Nanobody mutations against GTP cyclohydrolase 1 feedback regulatory protein

Target sequence: MPYIIISVQIRTEHGPTFCGDKDSDVNLMCYLDAVKFQDVGQNFIEYRSPHPPRIIMDKLETVGYKVVSCAGCGQTVIWTLHKD

Starting nanobody (VHH) sequence: EVQLVESGGGLVQPGGSLRLSCVGSGRGINEYTRGWYRQAPGQEPEFLARIYFDGDTAYADSVKGRFTISRDLAKSTVYLQMDYLKPEDTAVYYCNAISLRRYDIAWGQGTQVTVSS

Computed backbone of the complex, before any changes:
Amino acid sequence: MPYIIISVQIRTEHGPTFCGDKDSDVNLMCYLDAVKFQDVGQNFIEYRSPHPPRIIMDKLETVGYKVVSCAGCGQTVIWTLHKD
Amino acid sequence: EVQLVESGGGLVQPGGSLRLSCVGSGRGINEYTRGWYRQAPGQEPEFLARIYFDGDTAYADSVKGRFTISRDLAKSTVYLQMDYLKPEDTAVYYCNAISLRRYDIAWGQGTQVTVSS
Repeated sequence: MPYIIISVQIRTEHGPTFCGDKDSDVNLMCYLDAVKFQDVGQNFIEYRSPHPPRIIMDKLETVGYKVVSCAGCGQTVIWTLHKD
Repeated sequence: EVQLVESGGGLVQPGGSLRLSCVGSGRGINEYTRGWYRQAPGQEPEFLARIYFDGDTAYADSVKGRFTISRDLAKSTVYLQMDYLKPEDTAVYYCNAISLRRYDIAWGQGTQVTVSS
């Protein structure tokens, strides 16, 4: 059952939106306009999209995902989405 | 602000080949991740191929082995070589450019590819 997690720093009117993880389907990440990114000093690769989170969620709903939870940790907002 | 112009579309018979071009302009265009998408009427856009600023590439499974993305940095141009074309490849083909440094996405206007007898 496919879950995807997306997150942003607090200012939700702008990107970037962090999408999925290193094991994410490449076609889905490209559909979200999310590109692989690794910051200096970062020991993992992540996908980032220039789109704000609302546009990412609209795109995900079009392909069958629904938001199932939203949480905040520090200045990060995190949404969990699920596709049946 | 970057701008993209596609060309090279047209009518081709099944089994034929086409090469699409996407000329980019604007400050920093060669630092953008460039890609090709297509959209048939009534369908969502489909990712085809991507070339990152460092030259690494990615392809959709549906076109792997038939389509090849490449670039000419001196001309700021990205190409899509399409071989063994099928009627289901008929669509409007778009290129795009994505920068995470500038938080910017640009799209071309599209070029029509029609594969039929």

The site ran from a target helix bearing C30, through a loop at D33 and A34, to strand residues V35, K36, F37 and R48, with P16 and P50 in nearby loops. The starting binder set its framework against the helix, CDR2 against A34 to K36, and CDR3 across V35, F37 and both prolines. Numbering is sequential along each chain, not by an antibody scheme.

All binding outcomes were computed from predicted structures, and nothing was measured. Each step mutated the baseline, the best design up to that point. Target residues are marked as such; all others are the binder's.

1. For the S99T variant, binding probably deteriorated. S99, in CDR3, had no steady target contact, and the variant could not be placed reliably. Threonine's branching may have disturbed the loop, though no contact explained the result.

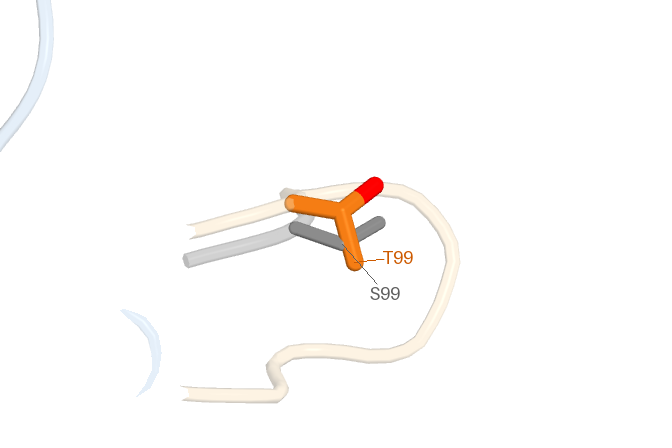
S99T, with no target residue close enough to draw; close-ups show old side chains in gray, new ones in orange and target residues in blue. Here and below, any dashes link polar atoms that lie close in one sampled model; the discussion ignores those that don't recur across predictions.

2. Following R50E+Y103R, the complex showed impaired predicted binding. R50 in CDR2 had packed on target C30 and V35 and hydrogen-bonded to the target A34 backbone, while Y103 in CDR3 lay on target G15 and P16. No dependable pose emerged. Glutamate cannot donate arginine's hydrogen bond, but neither mutation could be blamed separately.

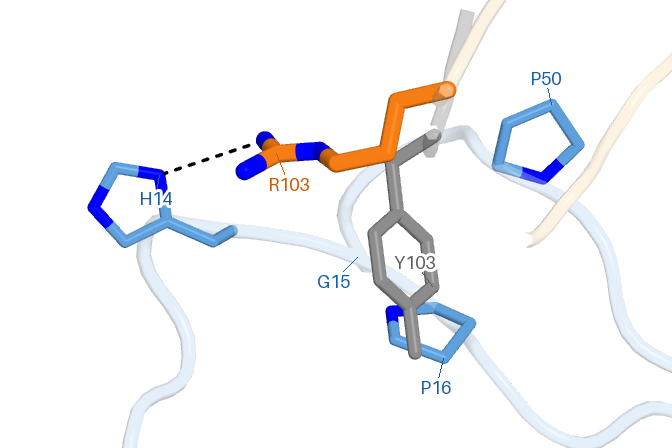
Y103R beside target H14, G15, P16 and P50.

3. With I98V present, the binder's hold was predicted to loosen. I98 in CDR3 had rested against target D33, V35 and P50. Valine, one carbon smaller, may have underfilled that space, although the variant's position was too uncertain to tell.

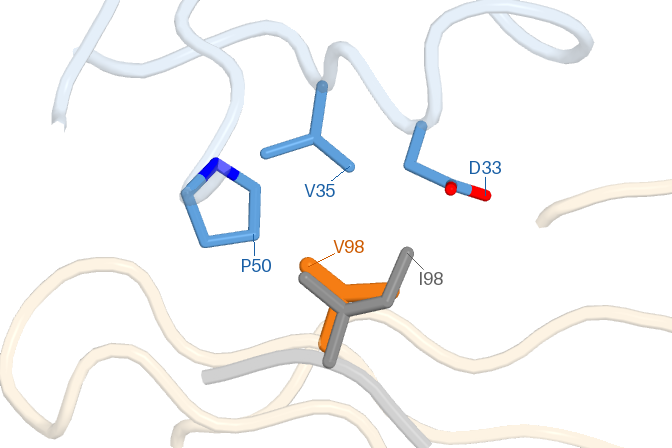
I98V beside target D33, V35 and P50.

4. For the D104S variant, binding probably persisted about unchanged. Aspartate and serine alike only grazed target P50, and L100 gained contact with target S49. The charge at this CDR3 position seemed to matter little. The baseline remained the starting design.

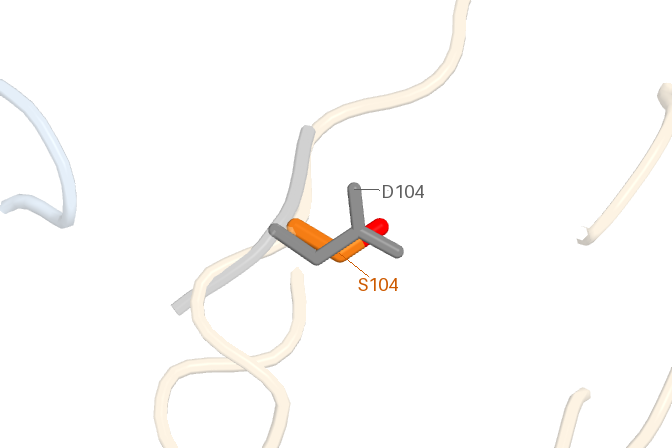
D104S, with no target residue close enough to draw.

5. Following I98L, modelled binding was impaired, and no reliable pose was found. Leucine matches isoleucine in size but branches farther from the backbone. Together with I98V, this suggested that the patch at target D33, V35 and P50 needed both isoleucine's bulk and its shape.

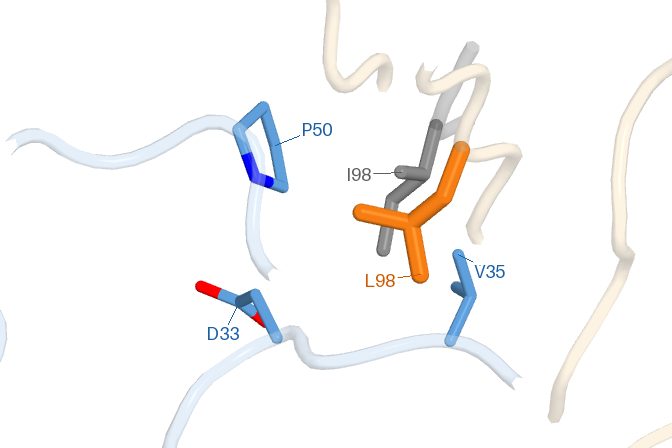
I98L beside target D33, V35 and P50.

6. With Y103K present, the hold was expected to tighten, and this became the baseline. Lysine gave up the ring's packing on target G15 and P16 and merely brushed target H14, G15 and P50. Framework Y37 gained packing on target C30, and L100 on target S49. Shedding the ring may have let the binder settle better elsewhere.

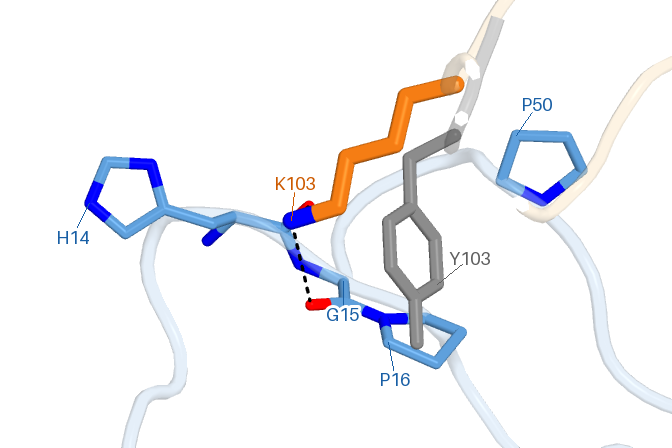
Y103K beside target H14, G15, P16 and P50.

7. For S99T on the new baseline, binding probably deteriorated sharply. Serine had only skimmed target P50, yet threonine again left the pose unresolved. That pointed to an effect on loop shape more than to a lost contact.

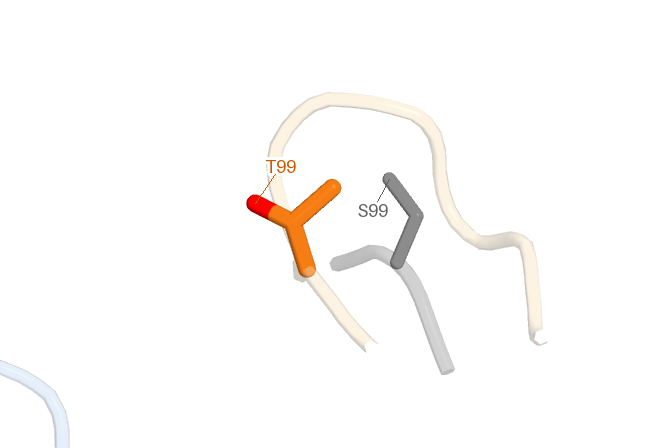
S99T, with no target residue near enough to be shown.

8. Following Y52G, predicted binding was severely impaired. Y52 in CDR2 had covered target V35 and K36 and hydrogen-bonded to that lysine's backbone. Glycine removed the whole side chain and added flexibility, and the binder could no longer be placed with confidence.

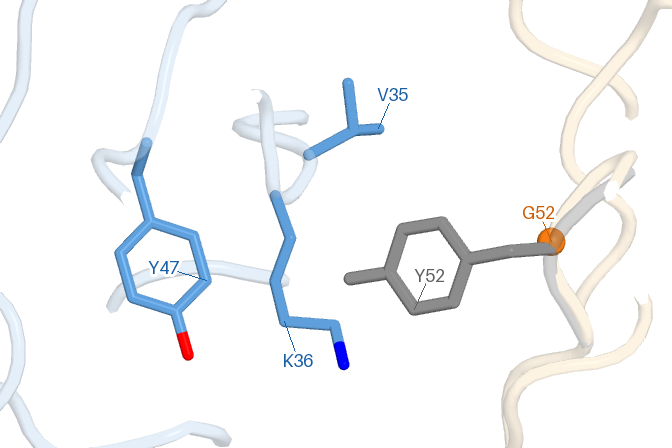
Y52G laid onto the earlier design's pose, beside target V35, K36 and Y47.

9. With Y52W present, the hold was predicted to loosen. Tryptophan kept the packing on target K36 but lost target V35 and the hydrogen bond. R50 also lost target A34 and V35, and Y37 its packing on target C30. The larger ring apparently displaced its neighbours.

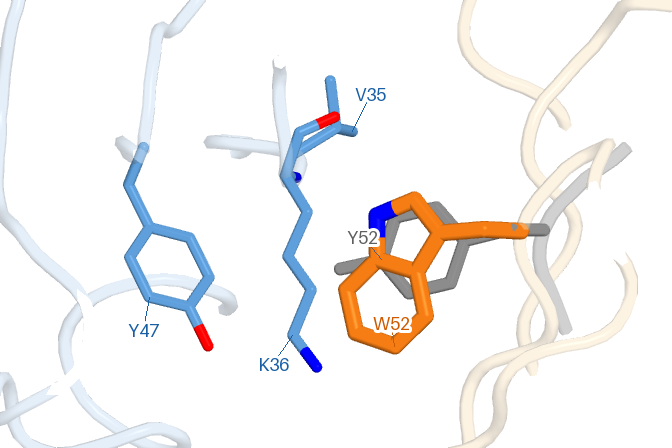
Y52W beside target V35, K36 and Y47.

10. For the L100G+D104G variant, binding probably improved greatly, and both mutations were carried forward. L100 in CDR3 had packed on target V35, F37, R48, S49 and P50; glycine made only glancing contacts, and position 104 still just grazed target P50. In CDR2, F53 gained packing on target K36 and I45, and D54 a salt bridge to target K36. Y37 lost target C30, and R50 lost target V35. A slimmer, more flexible CDR3 may have let CDR2 engage, but neither glycine was tested alone.

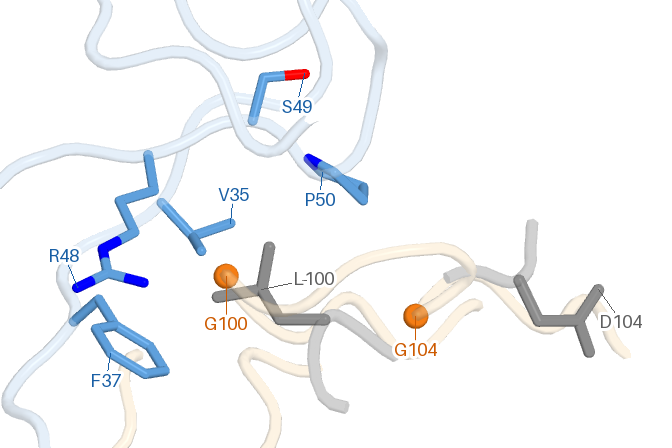
L100G+D104G, shown with target V35, F37, R48, S49 and P50.

11. Following S99T on this baseline, modelled binding was severely impaired. Serine had lain at the fringe of target V35, F37 and P50, and threonine gave no trustworthy pose. Even beside a glycine, the position seemed to have no room for branching.

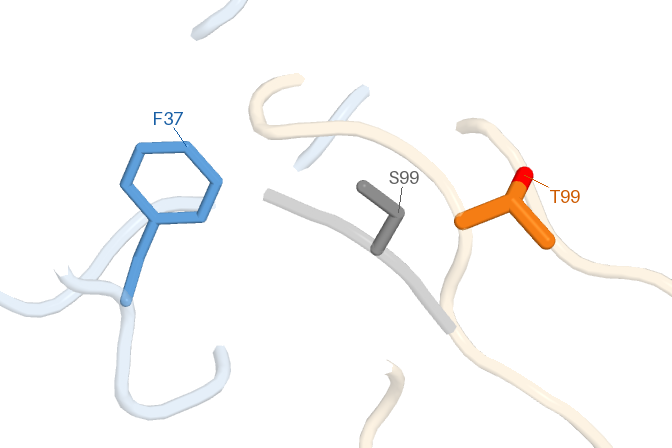
S99T laid onto the earlier design's pose, beside target F37.

12. With Y52E+I105L present, the hold was expected to loosen. Glutamate packed on target K36 and hydrogen-bonded to its backbone, but lost target V35. In CDR3, leucine traded I105's packing on target D33 and P50 for faint contact with target P50 and H51. Framework F47 lost target V26, and R101 its salt bridge to target D39. Either mutation could have been responsible.

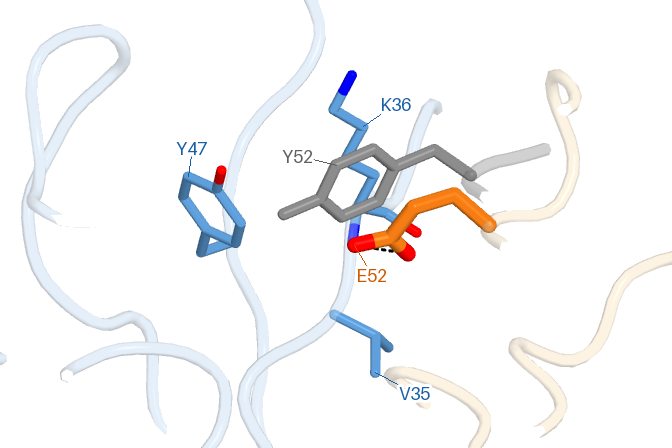
Y52E beside target V35, K36 and Y47.

13. For the G100R variant, binding probably deteriorated sharply. Where glycine had lightly met target P16, V35, F37 and R48, arginine packed on and hydrogen-bonded to target Q38 in a shifted pose. I98 gained target F37 and R101 gained target V40, but T33 in CDR1 lost target V35, F47 lost target V26, and R50 lost target C30. The long side chain seemingly bought new contacts by unseating the binder.

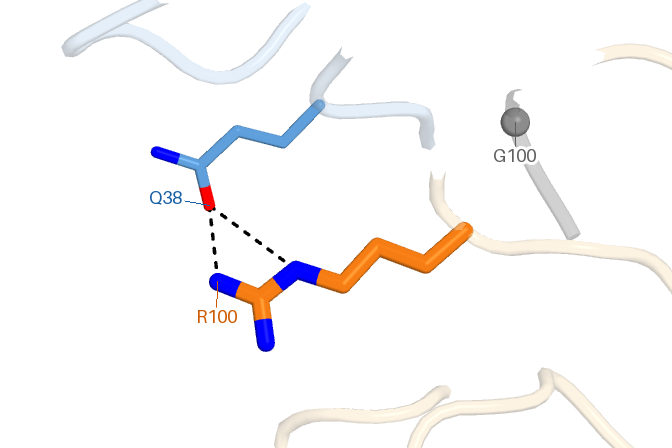
G100R beside target Q38, with the old binder laid onto the new pose.

14. Following D54E, predicted binding was severely impaired. The salt bridge to target K36 survived, and Y52 gained packing on target Y47, but F47 lost target V26 and R101 its bridge to target D39. The extra methylene may have changed the spacing enough to disturb distant contacts.

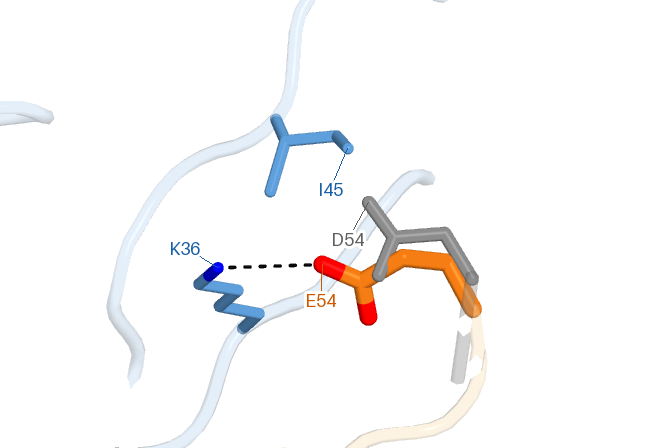
D54E beside target K36 and I45.

15. With A58L present, the hold was predicted to tighten, and the mutation joined the baseline. Alanine in CDR2 had scarcely reached target V26, whereas leucine packed on both target V26 and C30, although F47 lost its own contact with target V26. The larger hydrophobic group plausibly covered this nonpolar helix face better.

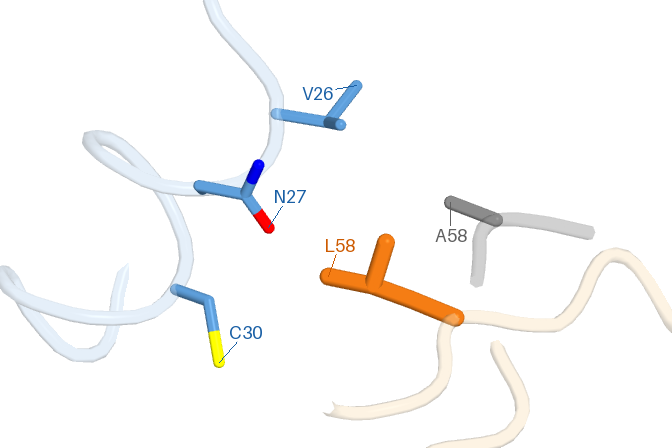
A58L beside target V26, N27 and C30.

16. For the R101H variant, binding probably deteriorated. Histidine kept this CDR3 position's packing on target F37 but lost the salt bridge to target D39. Shorter and mostly neutral, it likely could do only one of arginine's two jobs.

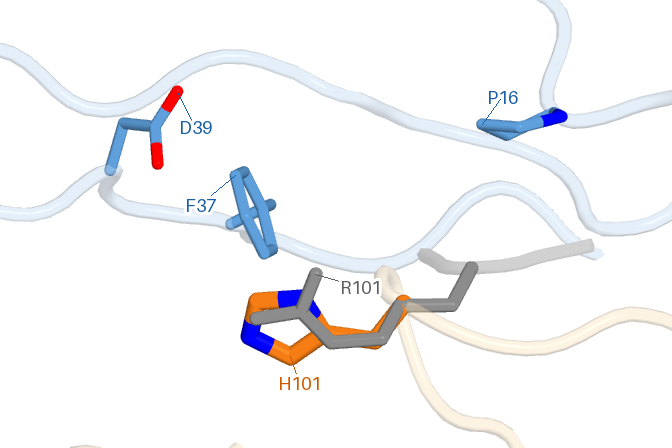
R101H beside target P16, F37 and D39.

17. Following Y52L, modelled binding was severely impaired. Tyrosine had spanned target V35, K36 and Y47, while leucine only brushed target K36. F53 also lost target I45, and R101 lost target F37 and D39. Hydrophobicity alone seemed a poor substitute for tyrosine's flat ring and hydroxyl.

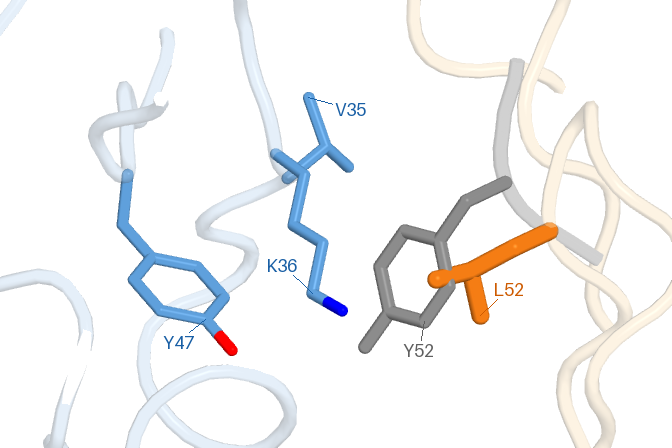
Y52L beside target V35, K36 and Y47.

18. With D54E+L58S present, the hold was expected to loosen greatly. Glutamate again kept the bridge to target K36, while serine gave up leucine's packing on target V26 and C30, only just reaching the valine. D54E alone had already been costly in step 14, so serine's share was unclear.

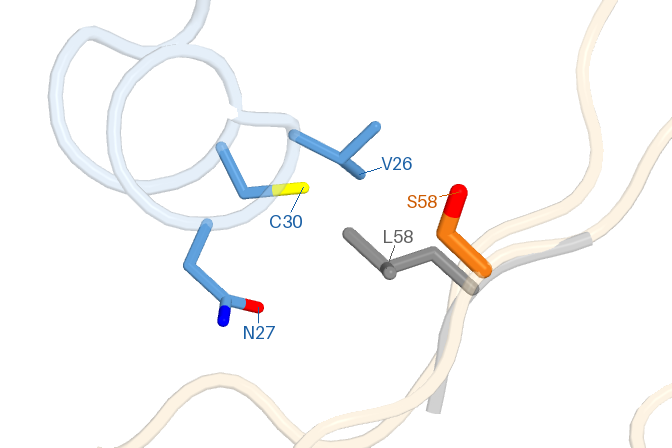
L58S beside target V26, N27 and C30.

19. For the R50Y variant, binding probably deteriorated sharply. Tyrosine still packed on target C30 but lost the hydrogen bond to the target A34 backbone, and I98 lost target D33. A rigid ring presumably could not reproduce the reach of arginine's hydrogen-bond donors.

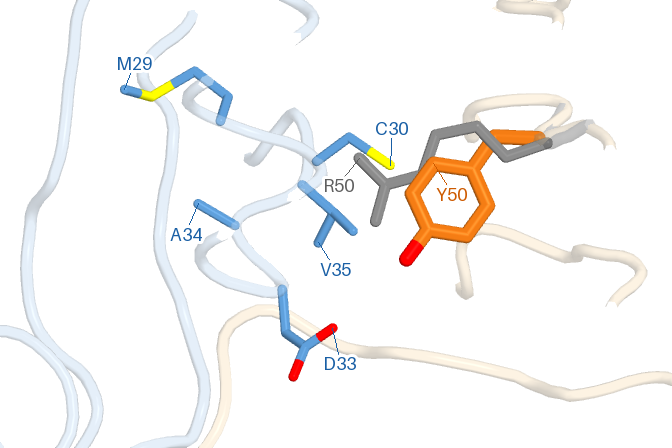
R50Y beside target M29, C30, D33, A34 and V35.

The best design was the baseline from step 15, carrying A58L+L100G+Y103K+D104G. Its interface was modelled with confidence, and its predicted binding was far better than the start's.

Final sequence: EVQLVESGGGLVQPGGSLRLSCVGSGRGINEYTRGWYRQAPGQEPEFLARIYFDGDTLYADSVKGRFTISRDLAKSTVYLQMDYLKPEDTAVYYCNAISGRRKGIAWGQGTQVTVSS

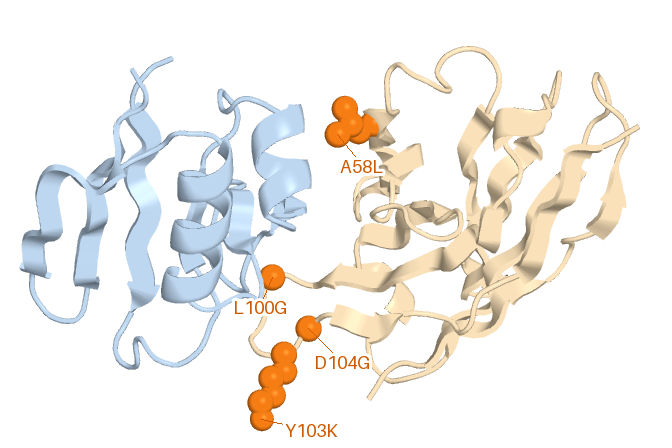
The final complex, with the target pale blue, the binder pale orange and side chains that differ from the start as orange spheres.

The predictions favored an interface centred on target V35 and K36. Tyrosine at 52 covered both and outperformed every replacement tried. F53 packed on target K36 and I45, while D54 and D56 formed salt bridges to that lysine, with the shorter acid preferred at 54. T33 and I98 added packing on target V35, and I98 and I105 met target P50.

On the helix side, the models favored hydrophobic cover, with L58 on target V26 and C30 and F47 on target C30, along with R50 to reach the target A34 backbone. At the other edge, they favored arginine at 101, which packed on target F37 and paired with target D39. Elsewhere in CDR3, they preferred serine at 99, lysine over tyrosine at 103, and glycines at 100 and 104 as a pair.

The predictions argued against bulk at 100, threonine at 99, and even close substitutes for I98 or D54. Keeping or adding a local contact was not enough when the rest of the interface slipped.